Designing a nanobody against a LuxR-family regulatory protein

The starting design was a 126-residue nanobody, modelled against a patch of helices and loops on a LuxR-family regulatory protein from Pseudomonadota. Nothing here was measured: every structure and every effect on binding is a prediction.

The target sequence, which may be a single domain of the protein: MIVNISDNAHSHEKRLTPALYRLLEACLEKKTTNTKVLAAHLCRSPATIRTEFQRVLAFMDAHCRYEALRAAEENGLIRRKRR

The starting nanobody: EVQLVESGGGLVQPGGSLRLSCAASGFTFSSYSMSWVRQAPGKGLEWIGRIGRFGITYYNPSLKSLVTISRDNSKNTLYLQMNSLRAEDTATYYCARNRPRDDFGDSNPLANIDYWGQGTTVTVSS

Here is the predicted structure of the unmutated complex.
Amino acid sequence: MIVNISDNAHSHEKRLTPALYRLLEACLEKKTTNTKVLAAHLCRSPATIRTEFQRVLAFMDAHCRYEALRAAEENGLIRRKRR
Amino acid sequence: EVQLVESGGGLVQPGGSLRLSCAASGFTFSSYSMSWVRQAPGKGLEWIGRIGRFGITYYNPSLKSLVTISRDNSKNTLYLQMNSLRAEDTATYYCARNRPRDDFGDSNPLANIDYWGQGTTVTVSS
Repeated sequence: MIVNISDNAHSHEKRLTPALYRLLEACLEKKTTNTKVLAAHLCRSPATIRTEFQRVLAFMDAHCRYEALRAAEENGLIRRKRR
Repeated sequence: EVQLVESGGGLVQPGGSLRLSCAASGFTFSSYSMSWVRQAPGKGLEWIGRIGRFGITYYNPSLKSLVTISRDNSKNTLYLQMNSLRAEDTATYYCARNRPRDDFGDSNPLANIDYWGQGTTVTVSS
């Protein structure tokens, strides 16, 4: 499937990627936005986690990770998994 | 030049509803986060909430149940819907444009505002 591409070669992403959704979901699972905890949980480097959060904050026009996580949950971008 | 013009204020009875509008011009509206701020008589500024470029909303927790922020980029217009209004909601309501996001660090939502409208007055009274 072809995903929407950016408007130009140097624009920011217009949509959250699956990796960024997984990052936000991991935050709910681990109840934290801590880089080291999420890096260990997701099997990624801390630098990758920081870069992914920058992309999340930019897309959501959020001022901090907690604000982004709360807003993502409240706006239905992510939700706690059902049991 | 950047202009933000609020409208829709007036007198409303307690329990009533009101929708404020803000007409934006002089900049690319769709490229900016926008905020609503209010100031009750004799009080300081109170941030109501913000809406991002793609429609993600952020609210002052104490006001979240009373307000809904929306935007229509095709009309360069920001909206504030207020419901179940109380006398304490009497205030001047300001449309505001947020600075483009820098990196982390500024937790004060009022510090991220670079342009203000003139305000529209809402009075909630019997």

Residues are numbered sequentially along each chain, with no antibody numbering scheme. The nanobody's CDR2 loop supplied most of the interface. Its R50 and R53 formed salt bridges with target E67 and D61, respectively, and its Y58 lay against target D61, A62, E67 and A71. Binder F54 rested on target F59, binder I56 met target M60 and L77, and binder T57 hydrogen-bonded to target N75. Framework residue K64 paired with target E74. From CDR3, R101 and F104 reached target L57, while N112 hydrogen-bonded to target H63. Each variant below carried substitutions in the parent sequence, meaning the best nanobody up to that point.

The first variant combined I56T and Y58S, and it was predicted to bind more weakly than the parent sequence. Both substitutions shortened side chains that had covered the target, including the tyrosine that hydrogen-bonded to the backbone of target M60. The variant could not be placed reliably. Lost nonpolar surface is a plausible cause, although the two effects could not be separated.

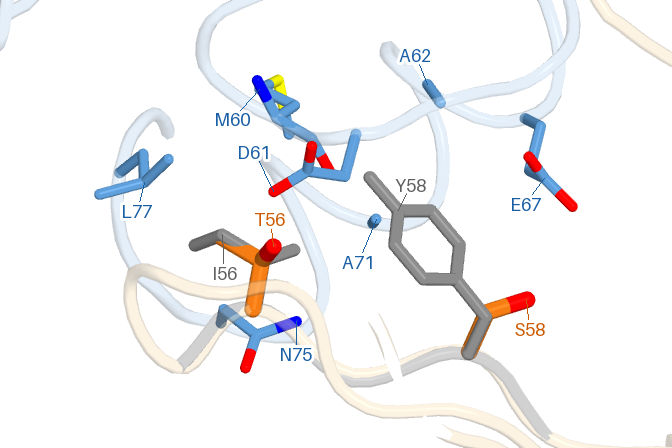
Y58S and I56T laid onto the parent pose near target M60, E67, A71 and L77, with old side chains in gray, new ones in orange and target residues in blue. These views use one predicted model apiece and draw its polar contacts as dashes; the description keeps to bonds found in a majority of the models.

R50Y with F54I was a predicted setback. Besides pairing with target E67, binder R50 had hydrogen-bonded to the backbone of target D61 and leaned on target H63. Tyrosine cannot supply that charge, and isoleucine offers target F59 no aromatic ring. Either loss could have mattered, and no dependable pose emerged.

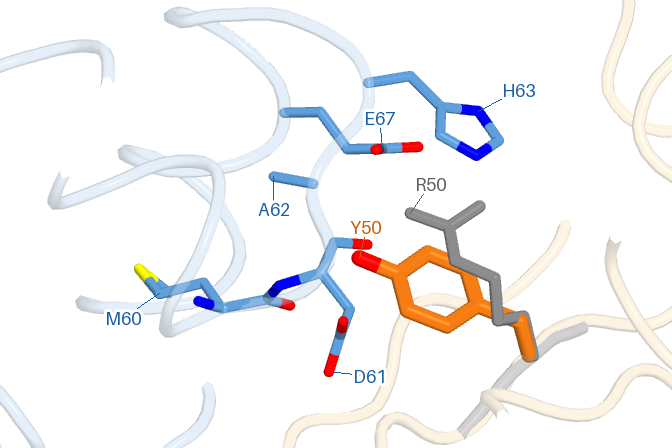
R50Y laid onto the parent pose, near target D61, H63 and E67.

For R101Y, the computed outcome was a loss relative to the parent sequence. The arginine had stretched along target L57, A58 and A62, whereas the variant had no trustworthy placement. A rigid, neutral ring may have been a poor replacement for a flexible, charged chain.

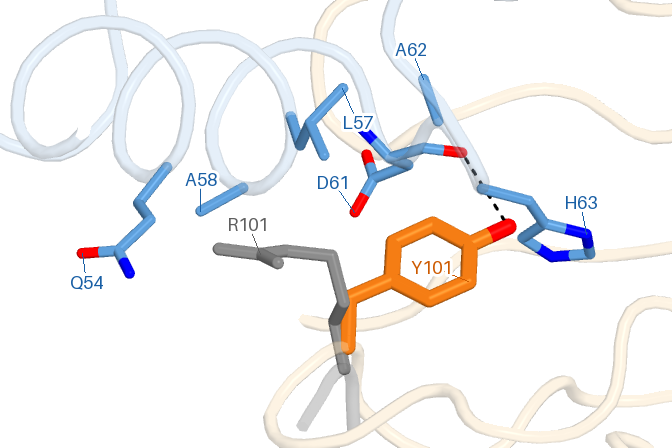
R101Y with target L57, A58, A62 and their neighbours.

Next to the parent sequence, the R101K variant was expected to bind about equally well. Lysine exchanged the arginine's packing for a hydrogen bond to the backbone of target A62, and binder T57 lost its bond to target N75. Another long, positive side chain thus seemed acceptable, but the substitution was not kept.

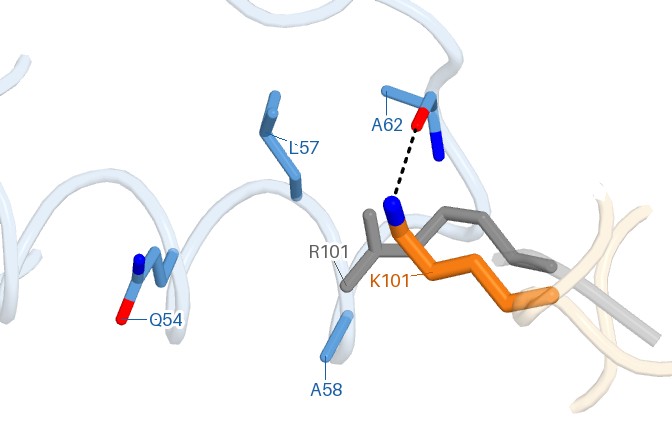
R101K with target Q54, L57, A58 and A62.

Once D106S was in the sequence, predicted affinity was higher. This CDR3 position only grazed target H63 before and after, and binder R50 stopped leaning on that histidine, so the contacts do not explain the gain. Removing a negative charge may have helped against a site bearing target D61, E67 and E74. This variant became the parent sequence.

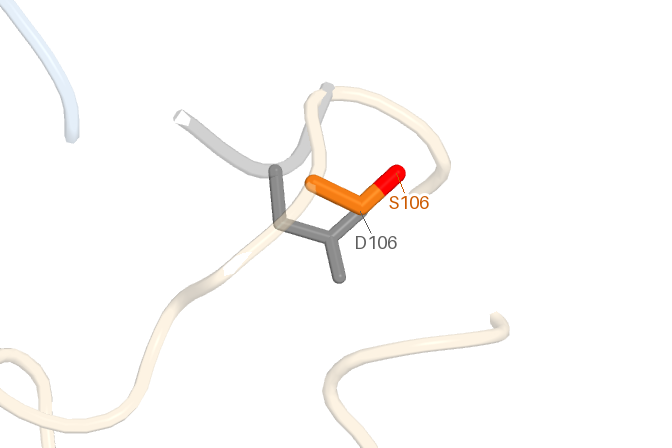
D106S with the old binder laid onto the new pose and no target residue close enough to draw.

The variant carrying S30D and R101K was predicted to bind about as strongly as its new parent. Binder position 30, in CDR1, had no lasting contact with the target as either residue. Binder R101 had lain along target L57, A58 and D61, of which lysine retained only L57, while binder R50 regained its contact with target H63. Neither substitution was carried forward.

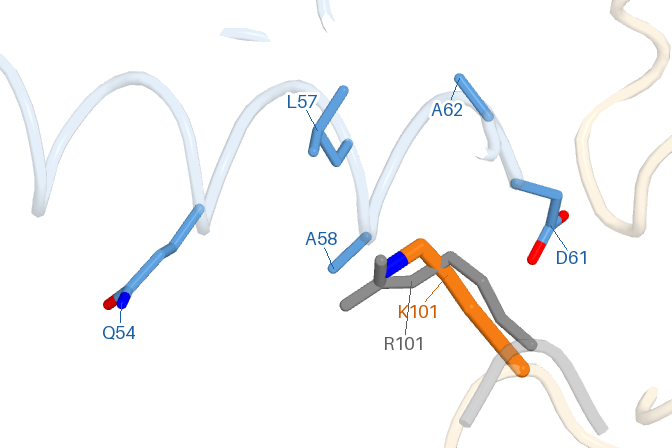
R101K with target Q54, L57, A58, D61 and A62.

R50S with T57E amounted to a large setback in the predictions, and the complex had no reliable arrangement. Serine could not reproduce the salt bridge from binder R50 to target E67. Glutamate replaced a threonine that had hydrogen-bonded to target N75 through both backbone and side chain. Together they made CDR2 more negative opposite an acidic surface, which may explain the size of the loss.

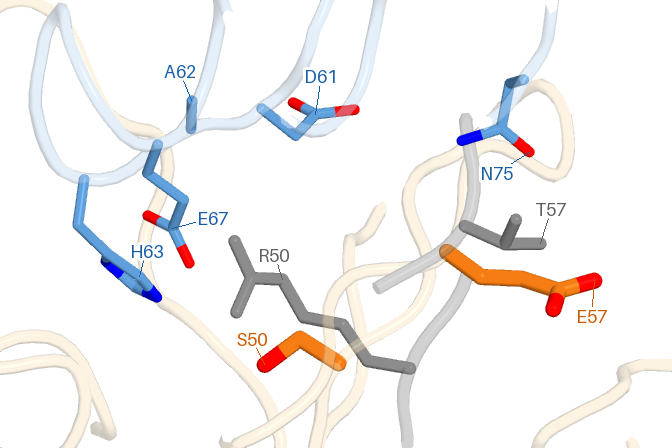
R50S and T57E with target D61, E67, N75 and nearby residues.

The modelled outcome for G55V with F104S was a large loss. Binder G55 had only brushed target N75, while binder F104 rested against target H63 in this parent. The variant could not be positioned with confidence. Valine might have strained a CDR2 turn suited to glycine, and serine removed an aromatic surface, but neither can be singled out.

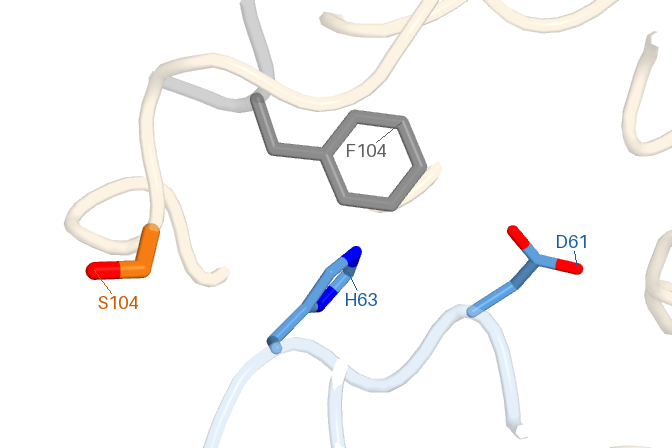
F104S laid onto the parent pose, beside target D61 and H63.

Compared with the parent sequence, the R101L variant was expected to bind worse. Leucine met target D61, A62 and H63, giving up the arginine's reach to target L57 and A58. The nanobody shifted, and its F104 came away from target H63. Since lysine was tolerated here and both leucine and tyrosine were not, the position appeared to prefer a long, positive side chain.

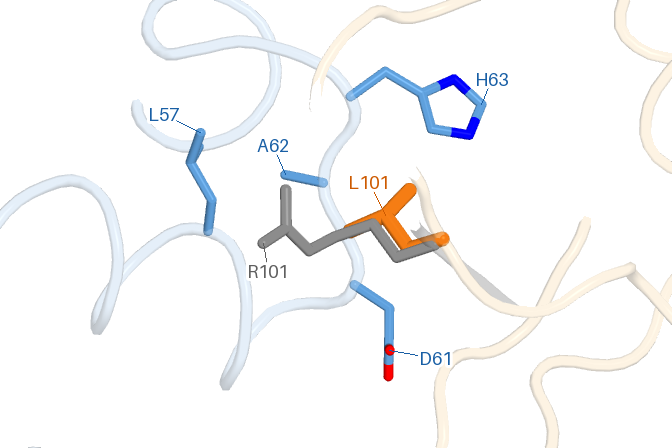
R101L near target L57, D61, A62 and H63, with the old binder laid onto the new pose.

With F104D in place, computed affinity was lower. The ring's contact with target H63 disappeared, and aspartate found no consistent partner. Binder R101 also lost its packing against target L57 and D61, although binder R50 picked up target H63. A short, acidic side chain probably offered too little surface, along with an unfavorable charge.

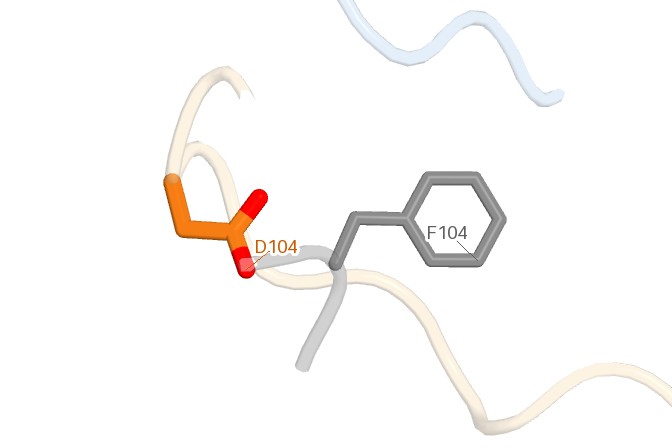
F104D with the old binder laid onto the new pose and no target residue near enough to show.

The variant combining Y58F and F104W was predicted to bind more strongly than the parent sequence. Binder F58 gave up the tyrosine's hydrogen bond to the backbone of target M60, but its ring nestled against target M60 and D61 as well as A62, E67 and A71. The larger ring of binder W104 kept target H63 and extended to target D61. Broader packing plausibly explained the gain, though neither substitution was tested alone. Both joined D106S in the parent sequence.

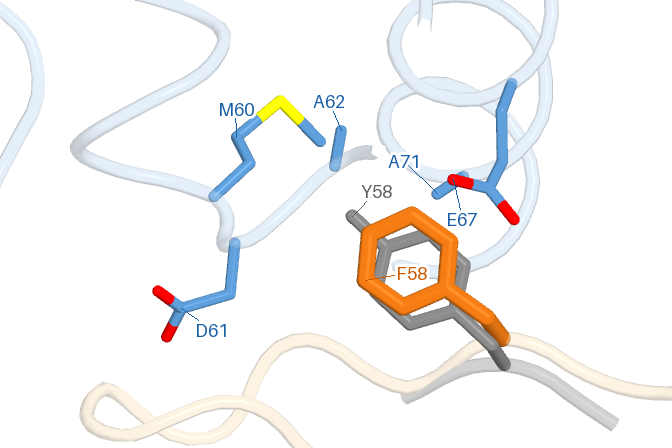
Y58F among target M60, D61, A62, E67 and A71.

G52F was a large predicted setback. The glycine had made only glancing contact with target D61, and the variant had no credible pose. There was probably no room for a ring at this point in CDR2. A residue with little contact can still matter because it lets its neighbours approach the target.

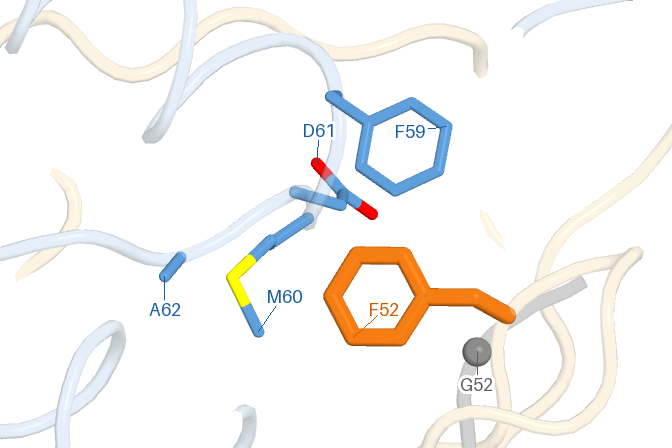
G52F with target F59, M60, D61 and A62.

For R50K, the computed outcome was roughly a wash. Lysine preserved both the salt bridge to target E67 and the hydrogen bond to the backbone of target D61, and binder W104 gained contact with target A62. This suggested that a positive group with enough reach mattered more than arginine itself. The parent sequence kept R50.

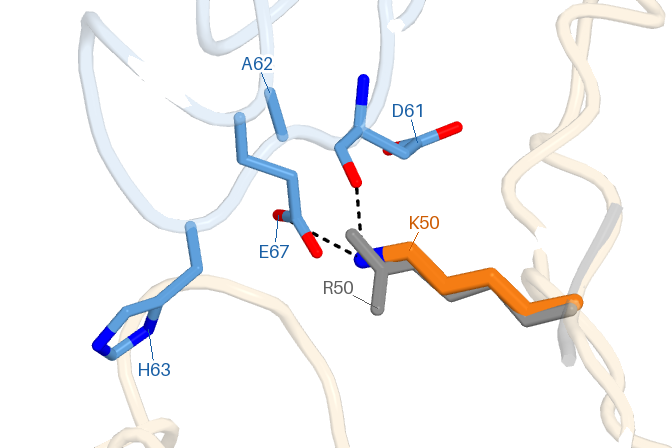
R50K with target D61, A62, H63 and E67.

Next to the parent sequence, the I56Y variant was modelled as binding worse. Tyrosine still touched target M60 and L77 and added target F59, but the nanobody moved. Accommodating the larger ring may have disturbed the fit, so an added contact need not be a benefit.

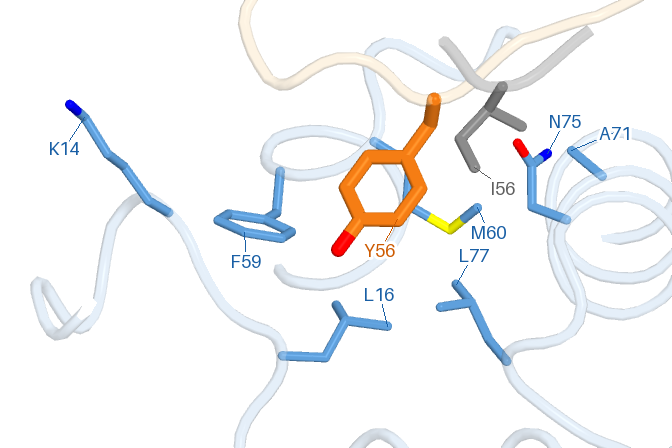
I56Y with target F59, M60, L77 and surrounding residues.

Once R53K and W104Y were introduced, predicted affinity was far lower. Lysine retained the salt bridge and backbone hydrogen bond to target D61, but lost the arginine's packing there and its bond to the backbone of target A58. Tyrosine held target H63 without reaching target D61, and binder R101 lost a hydrogen bond to the backbone of target A62. Both substitutions look conservative, yet both thinned the cover over target D61, which may account for their joint cost.

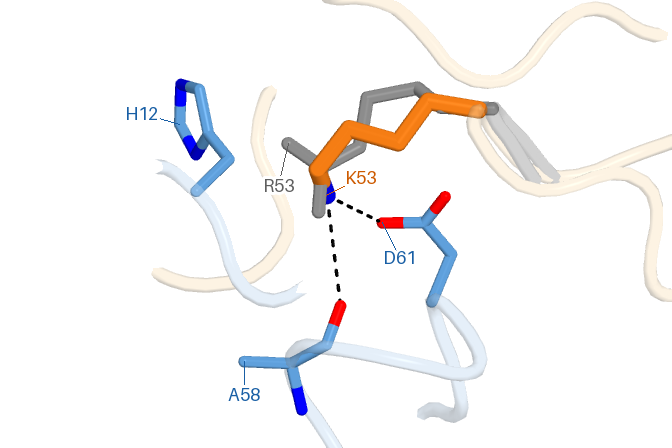
R53K with target H12, A58 and D61.

The variant with F58L and W104Q was expected to bind more weakly than the parent sequence. In a shifted pose, leucine left target M60, D61 and A62 and lay against target E67, R70, A71 and E74, while glutamine scarcely reached target H63. New contacts appeared, including a hydrogen bond from the backbone of binder Y59 to target R70. However, binder I56 lost target L77, and binder K64 lost its salt bridge to target E74. One or both aromatic rings had probably helped to seat the nanobody.

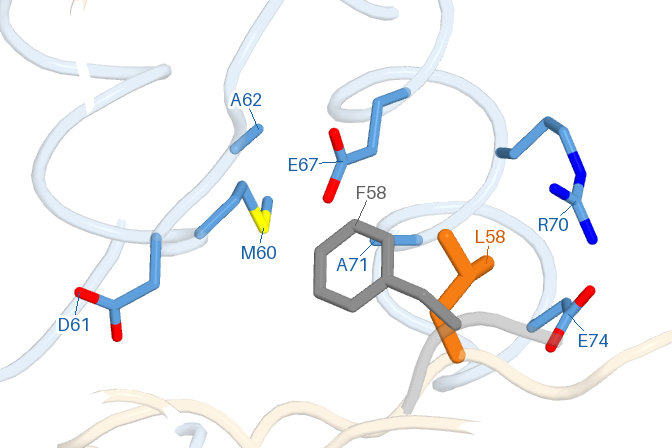
F58L with target M60, E67, R70, A71, E74 and their neighbours.

F58R was a large setback in the predictions. The phenylalanine's broad contact with target M60, D61, A62, E67 and A71 gave way to contact with target H63 alone, and the nanobody adopted a different pose. Despite the nearby acids, this position seemed to need a ring more than a positive charge.

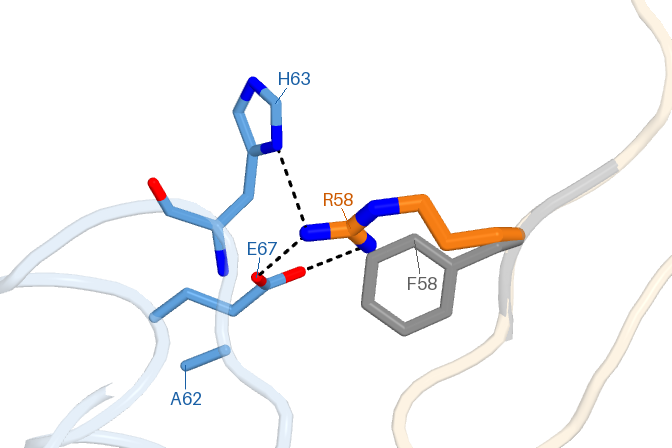
F58R near target A62, H63 and E67, with the old binder laid onto the new pose.

The best design overall carried Y58F, F104W and D106S. It was predicted to bind far better than the starting nanobody, although confidence in its modelled interface was only moderate.

Its sequence: EVQLVESGGGLVQPGGSLRLSCAASGFTFSSYSMSWVRQAPGKGLEWIGRIGRFGITFYNPSLKSLVTISRDNSKNTLYLQMNSLRAEDTATYYCARNRPRDDWGSSNPLANIDYWGQGTTVTVSS

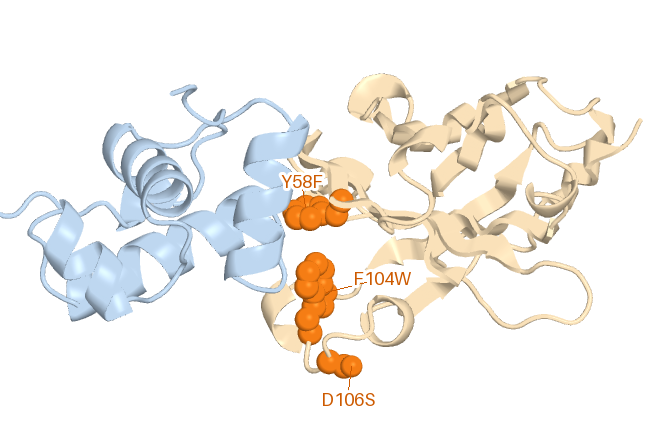
The whole final complex, with the target in pale blue, the binder in pale orange and the side chains changed by Y58F, F104W and D106S as orange spheres.

The predictions favored a binder that surrounds target D61 and its neighbours with positive charges and aromatic rings, each in a particular place. Binder position 50 accepted arginine or lysine opposite target E67, and position 101 accepted the same pair. Arginine remained the safer choice at binder position 53, facing target D61, although lysine was tried there only alongside another substitution. The favored rings were phenylalanine at binder position 58, between target M60 and A71, and tryptophan at binder position 104, over target D61 and H63. Binder I56 suited the nonpolar patch of target M60 and L77, with binder F54, T57 and K64 supplying further contacts.

The predictions argued against bulky rings at binder positions 52 and 56, arginine at 58, and neutral replacements such as leucine or tyrosine at 101. They also disfavored aspartate at binder positions 104 and 106, consistent with keeping negative charge away from this acidic face of the target.